Q: The target is a histidine-containing phosphotransfer (HPt) domain protein from Pseudomonadota: MSDPVLNLDKLNAWRQMDPEGGAGFIKKLITIYLSSAPAFQIRIEHAIQAADSDALVRAAHTFKSSASNIGAELLADICRQLEEYGDKNQLSEATELLVEMQNESQRVITALKELLEEC

The starting design is a 77-residue minibinder: SESEEEEEDAKQLKFNLEILGLLIRYAKKIDPELGEEIIKAVEKEIGKYPSFEEYAKEEDGMDNLISIAKKIYEENQ

Computed backbone of the complex, before any changes:
Amino acid sequence: MSDPVLNLDKLNAWRQMDPEGGAGFIKKLITIYLSSAPAFQIRIEHAIQAADSDALVRAAHTFKSSASNIGAELLADICRQLEEYGDKNQLSEATELLVEMQNESQRVITALKELLEEC
Amino acid sequence: SESEEEEEDAKQLKFNLEILGLLIRYAKKIDPELGEEIIKAVEKEIGKYPSFEEYAKEEDGMDNLISIAKKIYEENQ
Repeated sequence: MSDPVLNLDKLNAWRQMDPEGGAGFIKKLITIYLSSAPAFQIRIEHAIQAADSDALVRAAHTFKSSASNIGAELLADICRQLEEYGDKNQLSEATELLVEMQNESQRVITALKELLEEC
Repeated sequence: SESEEEEEDAKQLKFNLEILGLLIRYAKKIDPELGEEIIKAVEKEIGKYPSFEEYAKEEDGMDNLISIAKKIYEENQ
């Protein structure tokens, strides 16, 4: 089972929405993600640090949605697990997953920056 | 703190509004009437609530608006 950082089929679906057939739309979408993703990640970190399960649920839900939109399916699944841990008030388990979330978020950012350079 | 949470919530709202705006802008490039169709559908959905502020409190509200816009965009390609 291959588990790529980015689902290129989902990104290609966004790219096909470009009326000029180029990379303009997908580049803007990637730029929006890159400008916002660090804040979404920090929000999760703050919620866990504060032991605030409700804040964790909201922050994880947001980052999951953003990651899914850009095709970062492993990151989205990690966020889904964090959301579940917040729902169950299992903050120790959420803390154990935090490093994996941080590492995957960085891998996503790196991959998206590489895509911008290839255009 | 509450002030930091408000700033983070505003960034999430801005992210979603930027995506919605991108879809509308690109729809207008295809056909100004397509852009207007998206705007009307978004306004109709928001109009189910007393205000946009009340709509934006819904957990998936902004994602729903993006989905509506994306569907209209794709169906008219």

How does it sit?

A: Its first helix lies along target Trp14, Phe25, Leu29 and Ile32, with an acidic end near target Arg43. Its fourth helix reaches target Met17, His61 and Ser65. All structures and binding effects here are a model's plausible guesses, not measurements.

Q: Binder Tyr73 touches target Met17 and hydrogen-bonds to its backbone. What does Y73I do?

A: Predicted affinity increases greatly, and this becomes the parent sequence for further substitutions. Ile73 makes no lasting contact, but the binder shifts, its Glu8 reaching target Ala39 and its Lys11 the backbone of target Ser35. The tyrosine may have held it in a poorer position.

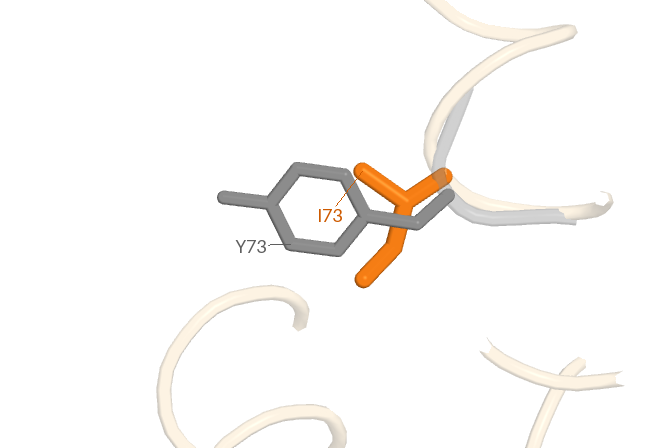
Y73I, with the old binder overlaid on the new pose, the old side chain gray and the new orange; target residues, otherwise blue, are too distant to appear. Here and below, any dashes link polar atoms that lie close in one sampled model; some don't hold up in repeat predictions, and the text doesn't count them.

Q: What about D63S, where the aspartate hydrogen-bonds to target Ser65?

A: It is predicted to be very damaging, and the binder cannot be placed reliably. Serine is probably too short to replace the carboxylate in that bond.

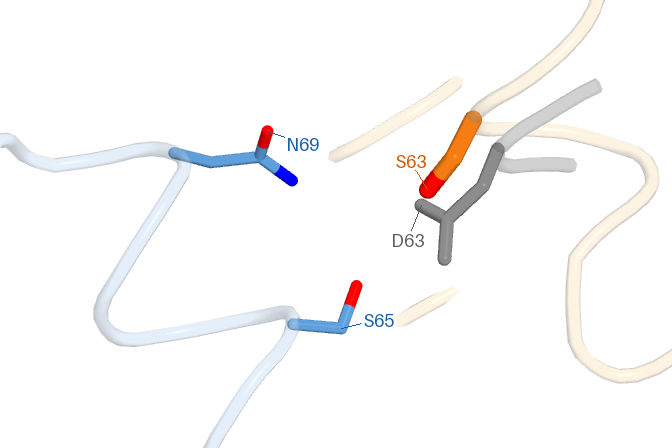
D63S beside target Ser65 and Asn69.

Q: Binder Arg25 only grazes target Pro19 and Phe25. How does R25K fare?

A: The variant is predicted to bind more weakly. Lysine keeps the charge and brushes only Pro19, though such faint contacts hardly explain the loss.

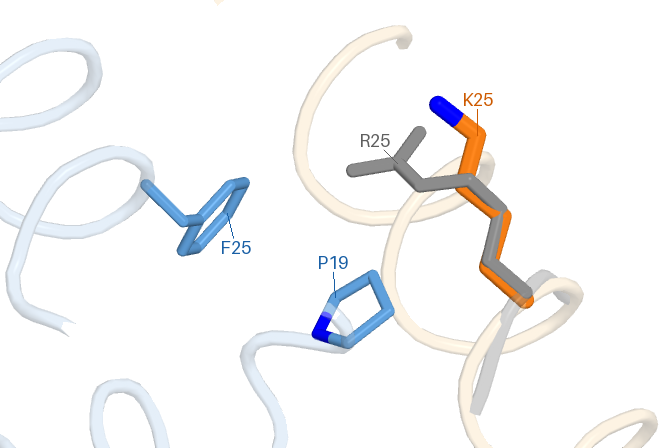
R25K near target Pro19 and Phe25.

Q: And L22N, at a leucine resting against target Trp14, Met17 and Phe25?

A: Predicted affinity decreases. Asn22 keeps Phe25 and hydrogen-bonds to the Met17 backbone, but loses Trp14. New hydrogen bonds here and elsewhere apparently cannot repay the lost hydrophobic packing.

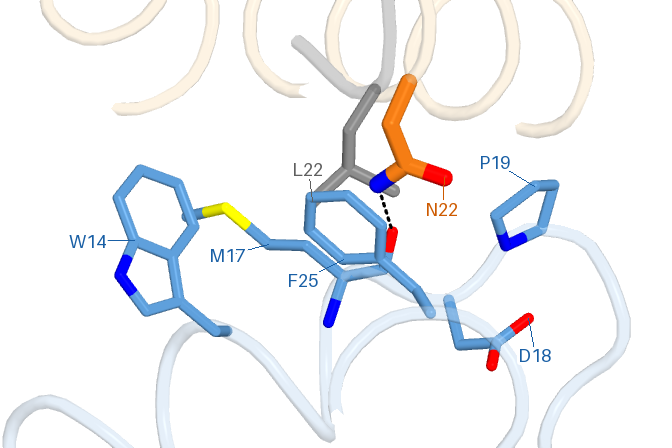
L22N among target Trp14, Met17 and Phe25.

Q: Binder Glu8 touches target Ala39 and forms a salt bridge with target Arg43. What happens with E8L?

A: It is predicted to be advantageous and joins the parent sequence. Leu8 lies against target Ser36, Ala39, Phe40 and Arg43, while binder Gln12 gains target Phe40 and Ser66. Covering this largely nonpolar patch seems worth more than the salt bridge.

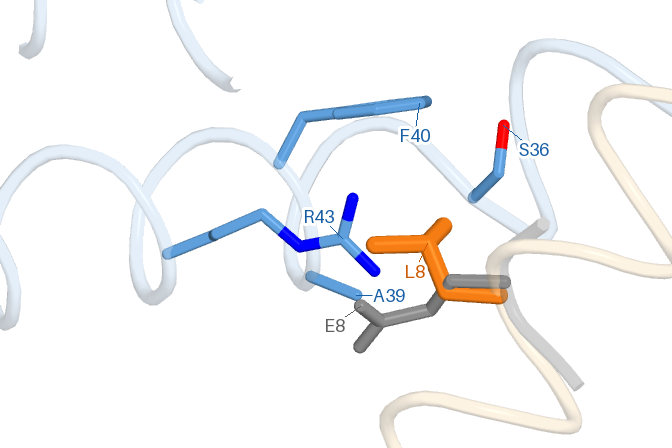
E8L with target Ser36, Ala39, Phe40 and Arg43.

Q: In this new parent, Leu22 still meets target Trp14, Met17 and Phe25. What does L22N do here?

A: Again, predicted binding weakens. The asparagine makes the same backbone bond and gives up Trp14, and binder Leu23 loses Met17, reinforcing the idea that this patch prefers a hydrophobic partner.

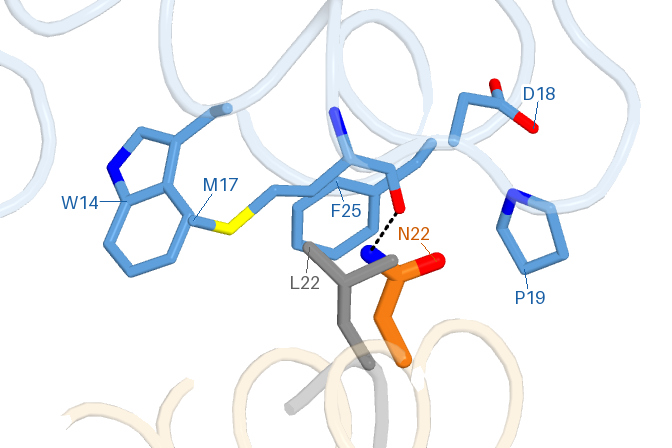
L22N near target Trp14, Met17, Pro19 and Phe25.

Q: How about L8Y, where leucine covers target Ser36, Ala39, Phe40 and Arg43?

A: Predicted affinity falls sharply. Tyr8 retains only Ala39 and Arg43, suggesting that its ring is too bulky to settle where leucine does.

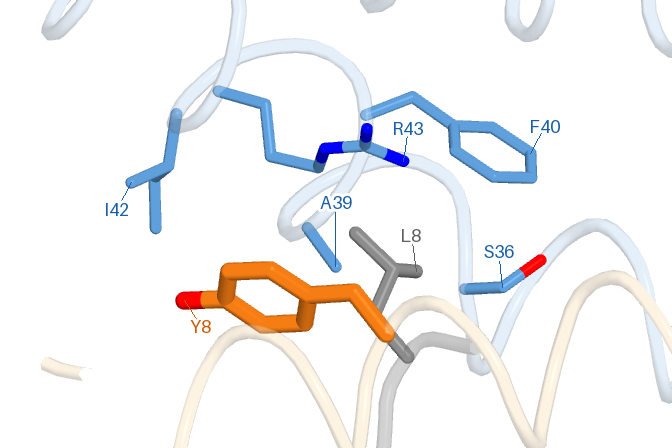
L8Y beside target Ser36, Ala39, Phe40 and Arg43.

Q: Binder Lys14 leans on target Ile32. What comes of K14R?

A: It is predicted to be tolerated, with essentially no change, so the parent keeps lysine. Arg14 also touches Ile32, presumably offering a similar aliphatic stem and charge.

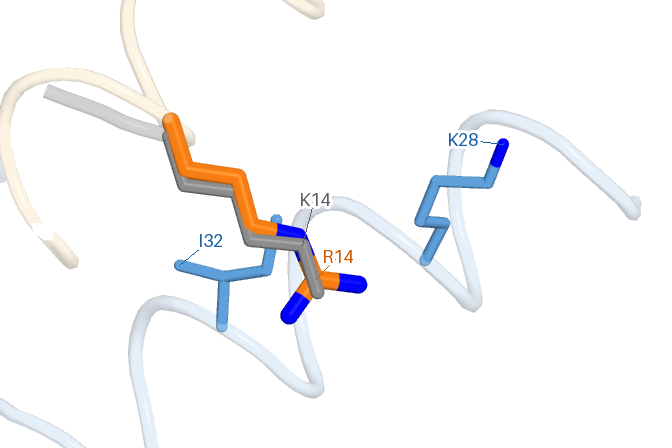
K14R near target Lys28 and Ile32.

Q: Binder Asn16 skims target Asn69, and binder Glu18 forms a salt bridge with target Lys28. What of N16V+E18D?

A: The pair is predicted to be severely damaging, leaving no dependable binding arrangement. Aspartate shortens the reach toward Lys28, and both new residues are relatively poor helix formers, but neither can be blamed individually.

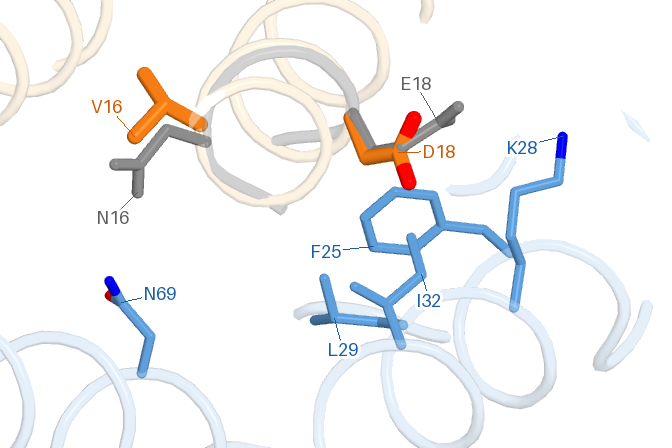
N16V+E18D overlaid on the parent's pose, with target Phe25, Lys28, Ile32 and Asn69.

Q: Binder Phe15 sits among target Leu29, Ile32, Tyr33, Ser66 and Asn69. What if it changes along with Leu8, the neighbor of target Phe40, in L8Y+F15L?

A: That variant is predicted to bind much more weakly. Leu15 loses Tyr33 and Asn69, and Tyr8 loses target Ser36. Leucine may underfill the site, but L8Y alone carries a large predicted penalty, so the share of F15L is unclear.

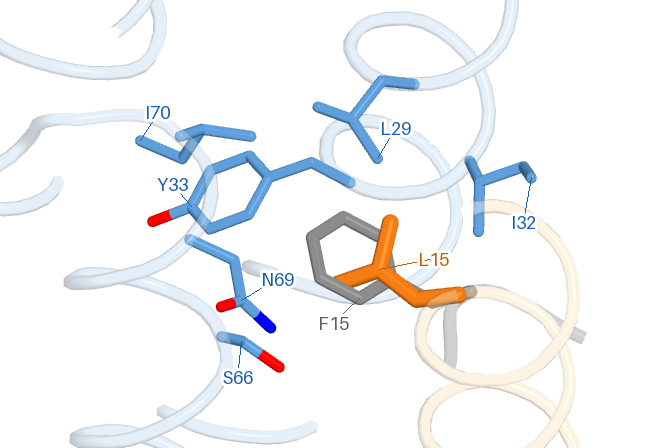
F15L among target Leu29, Ile32, Tyr33, Ser66 and Asn69.

Q: And F15R+D60S, replacing that same phenylalanine and an aspartate hydrogen-bonded to target His61?

A: Predicted affinity drops steeply, and the binder's placement becomes uncertain. Burying a charge in a mostly hydrophobic site could be responsible, as could removing the partner of His61.

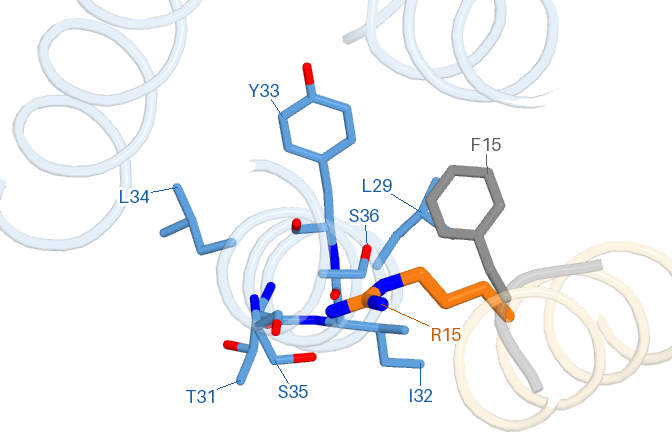
F15R overlaid on the parent's pose, near target Leu29, Ile32 and Tyr33.

Q: Binder Tyr26 contacts target Met17. How does Y26W do?

A: It is predicted to be damaging. Trp26 still touches Met17, but binder Lys29 loses its hold on target Pro19, perhaps because the larger ring disturbs the fit beside that loop.

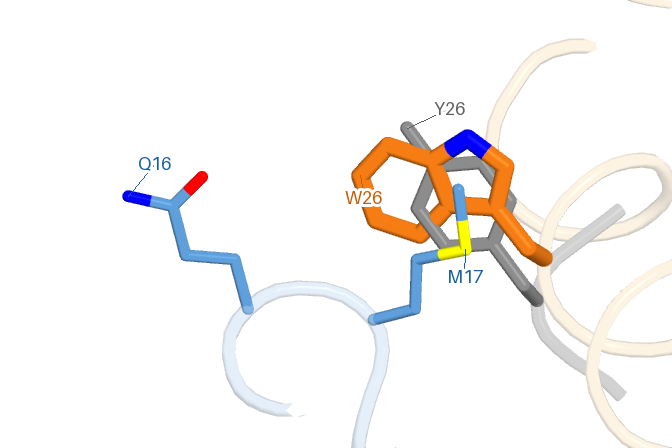
Y26W beside target Gln16 and Met17.

Q: Binder Glu18 pairs with target Lys28, while binder Glu59 touches target His61, close to target Glu83. What does E18M+E59K give?

A: This variant is predicted to bind more tightly and becomes the parent sequence. Met18 spreads over target Phe25, Lys28 and Ile32. Lys59 touches target Val57, bonds to His61 through its own backbone and forms a salt bridge with Glu83. Both added hydrophobic contact and turning repulsion into attraction plausibly help, though their contributions cannot be separated.

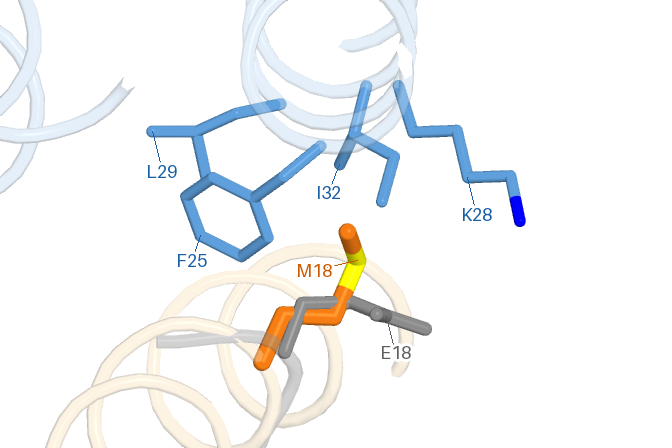
E18M with target Phe25, Lys28, Leu29 and Ile32.

Q: What about K14E+I19M? Lys14 touches target Ile32, and Ile19 meets target Trp14, Leu29 and Asn69.

A: Predicted affinity decreases. Both new residues keep those partners, so local contacts offer little explanation, although binder Glu5 loses its salt bridge to target Arg43 and binder Asp63 its bond to target His61.

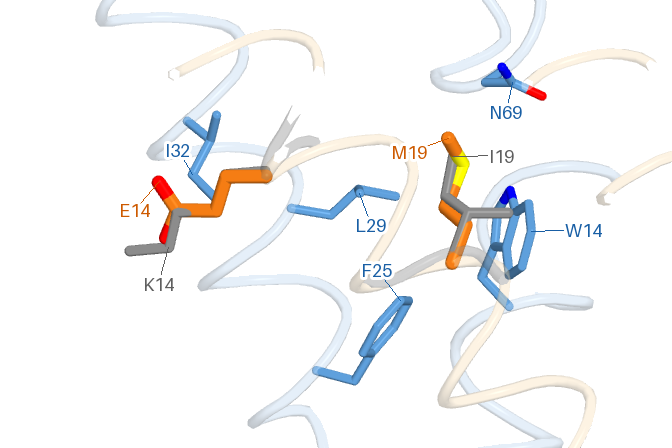
K14E+I19M near target Trp14, Leu29, Ile32 and Asn69.

Q: And I19F alone, at that same isoleucine?

A: Much weaker binding is predicted. Phe19 keeps target Leu29 and Asn69 but loses Trp14, while binder Leu22 and Leu23 both leave target Met17. The ring probably pries the neighboring surfaces apart.

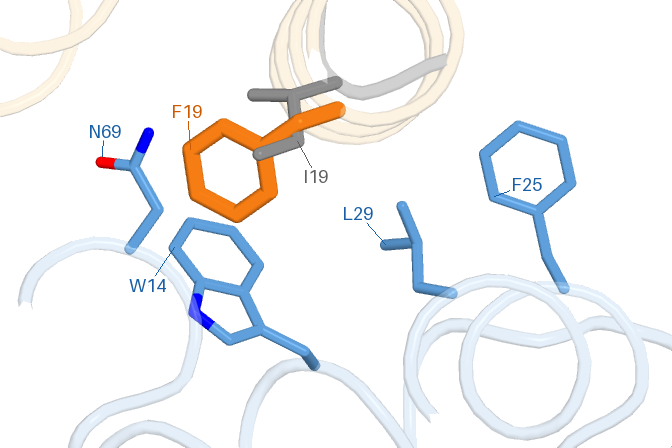
I19F among target Trp14, Phe25, Leu29 and Asn69.

Q: Binder Leu23 lies against target Trp14 and Met17, and binder Lys59 engages target Val57, His61 and Glu83. How does L23H+K59S compare?

A: It is predicted to be highly damaging. His23 keeps only Trp14, and Ser59 has no stable partner. Lost hydrophobic packing and the lost salt bridge may both contribute.

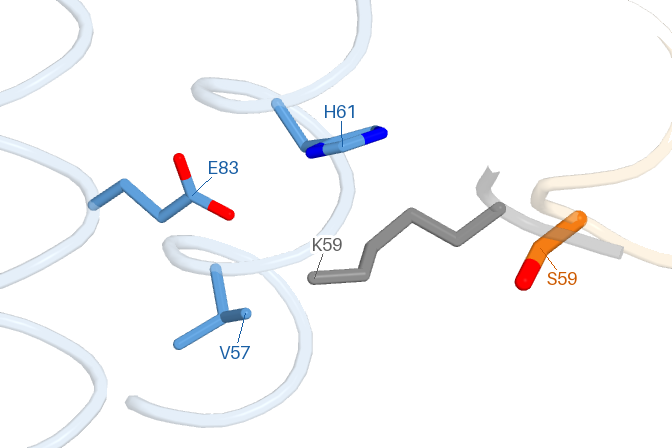
K59S with target Val57, His61 and Glu83.

Q: Binder Lys11 touches target Ser35 and Ser36, bonding to the Ser35 backbone, and binder Met18 covers target Phe25, Lys28 and Ile32. What does K11L+M18L do?

A: Predicted affinity is about unchanged, so the parent stays. Leu11 touches both serines without the hydrogen bond, and Leu18 trades Ile32 for target Leu29. Similar packing seems to suffice, unless opposing effects cancel.

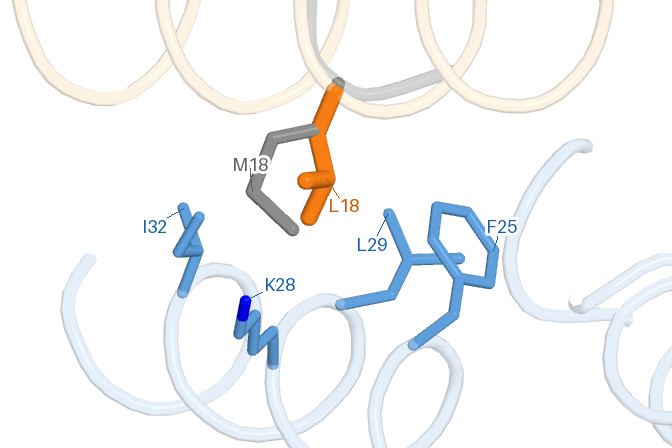
M18L beside target Phe25, Lys28, Leu29 and Ile32.

Q: Which design comes out best overall?

A: Y73I+E8L+E18M+E59K, which is predicted to bind far more tightly than the start, with a confidently modelled interface: SESEEEELDAKQLKFNLMILGLLIRYAKKIDPELGEEIIKAVEKEIGKYPSFEEYAKEKDGMDNLISIAKKIIEENQ

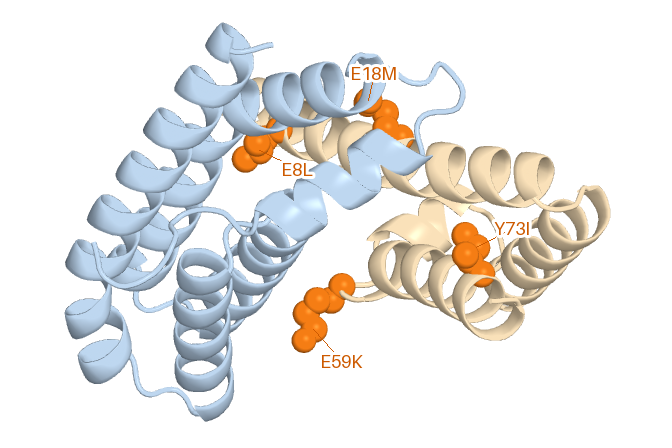
The final complex, target pale blue and binder pale orange, with side chains that differ from the start as orange spheres.

Q: What does this target want from a binder?

A: The predictions favor a hydrophobic face on the first helix: binder Leu8 by target Ala39 and Phe40, Phe15 and Ile19 around target Leu29, methionine or perhaps leucine at position 18, and Leu22 and Leu23 against target Trp14 and Met17. Alongside it they favor polar partners, with binder Asp60 and Asp63 at target His61 and Ser65, and binder Lys59 opposite target Glu83. The evidence for positions 15, 18, 23, 59 and 60 comes only from paired substitutions.

They disfavor tyrosine at binder positions 8 and 73, phenylalanine at 19, tryptophan at 26, lysine at 25, a polar amide at 22 and a short serine at 63. On the hydrophobic face, a side chain that fits appears to count for more than extra bulk or an added hydrogen bond.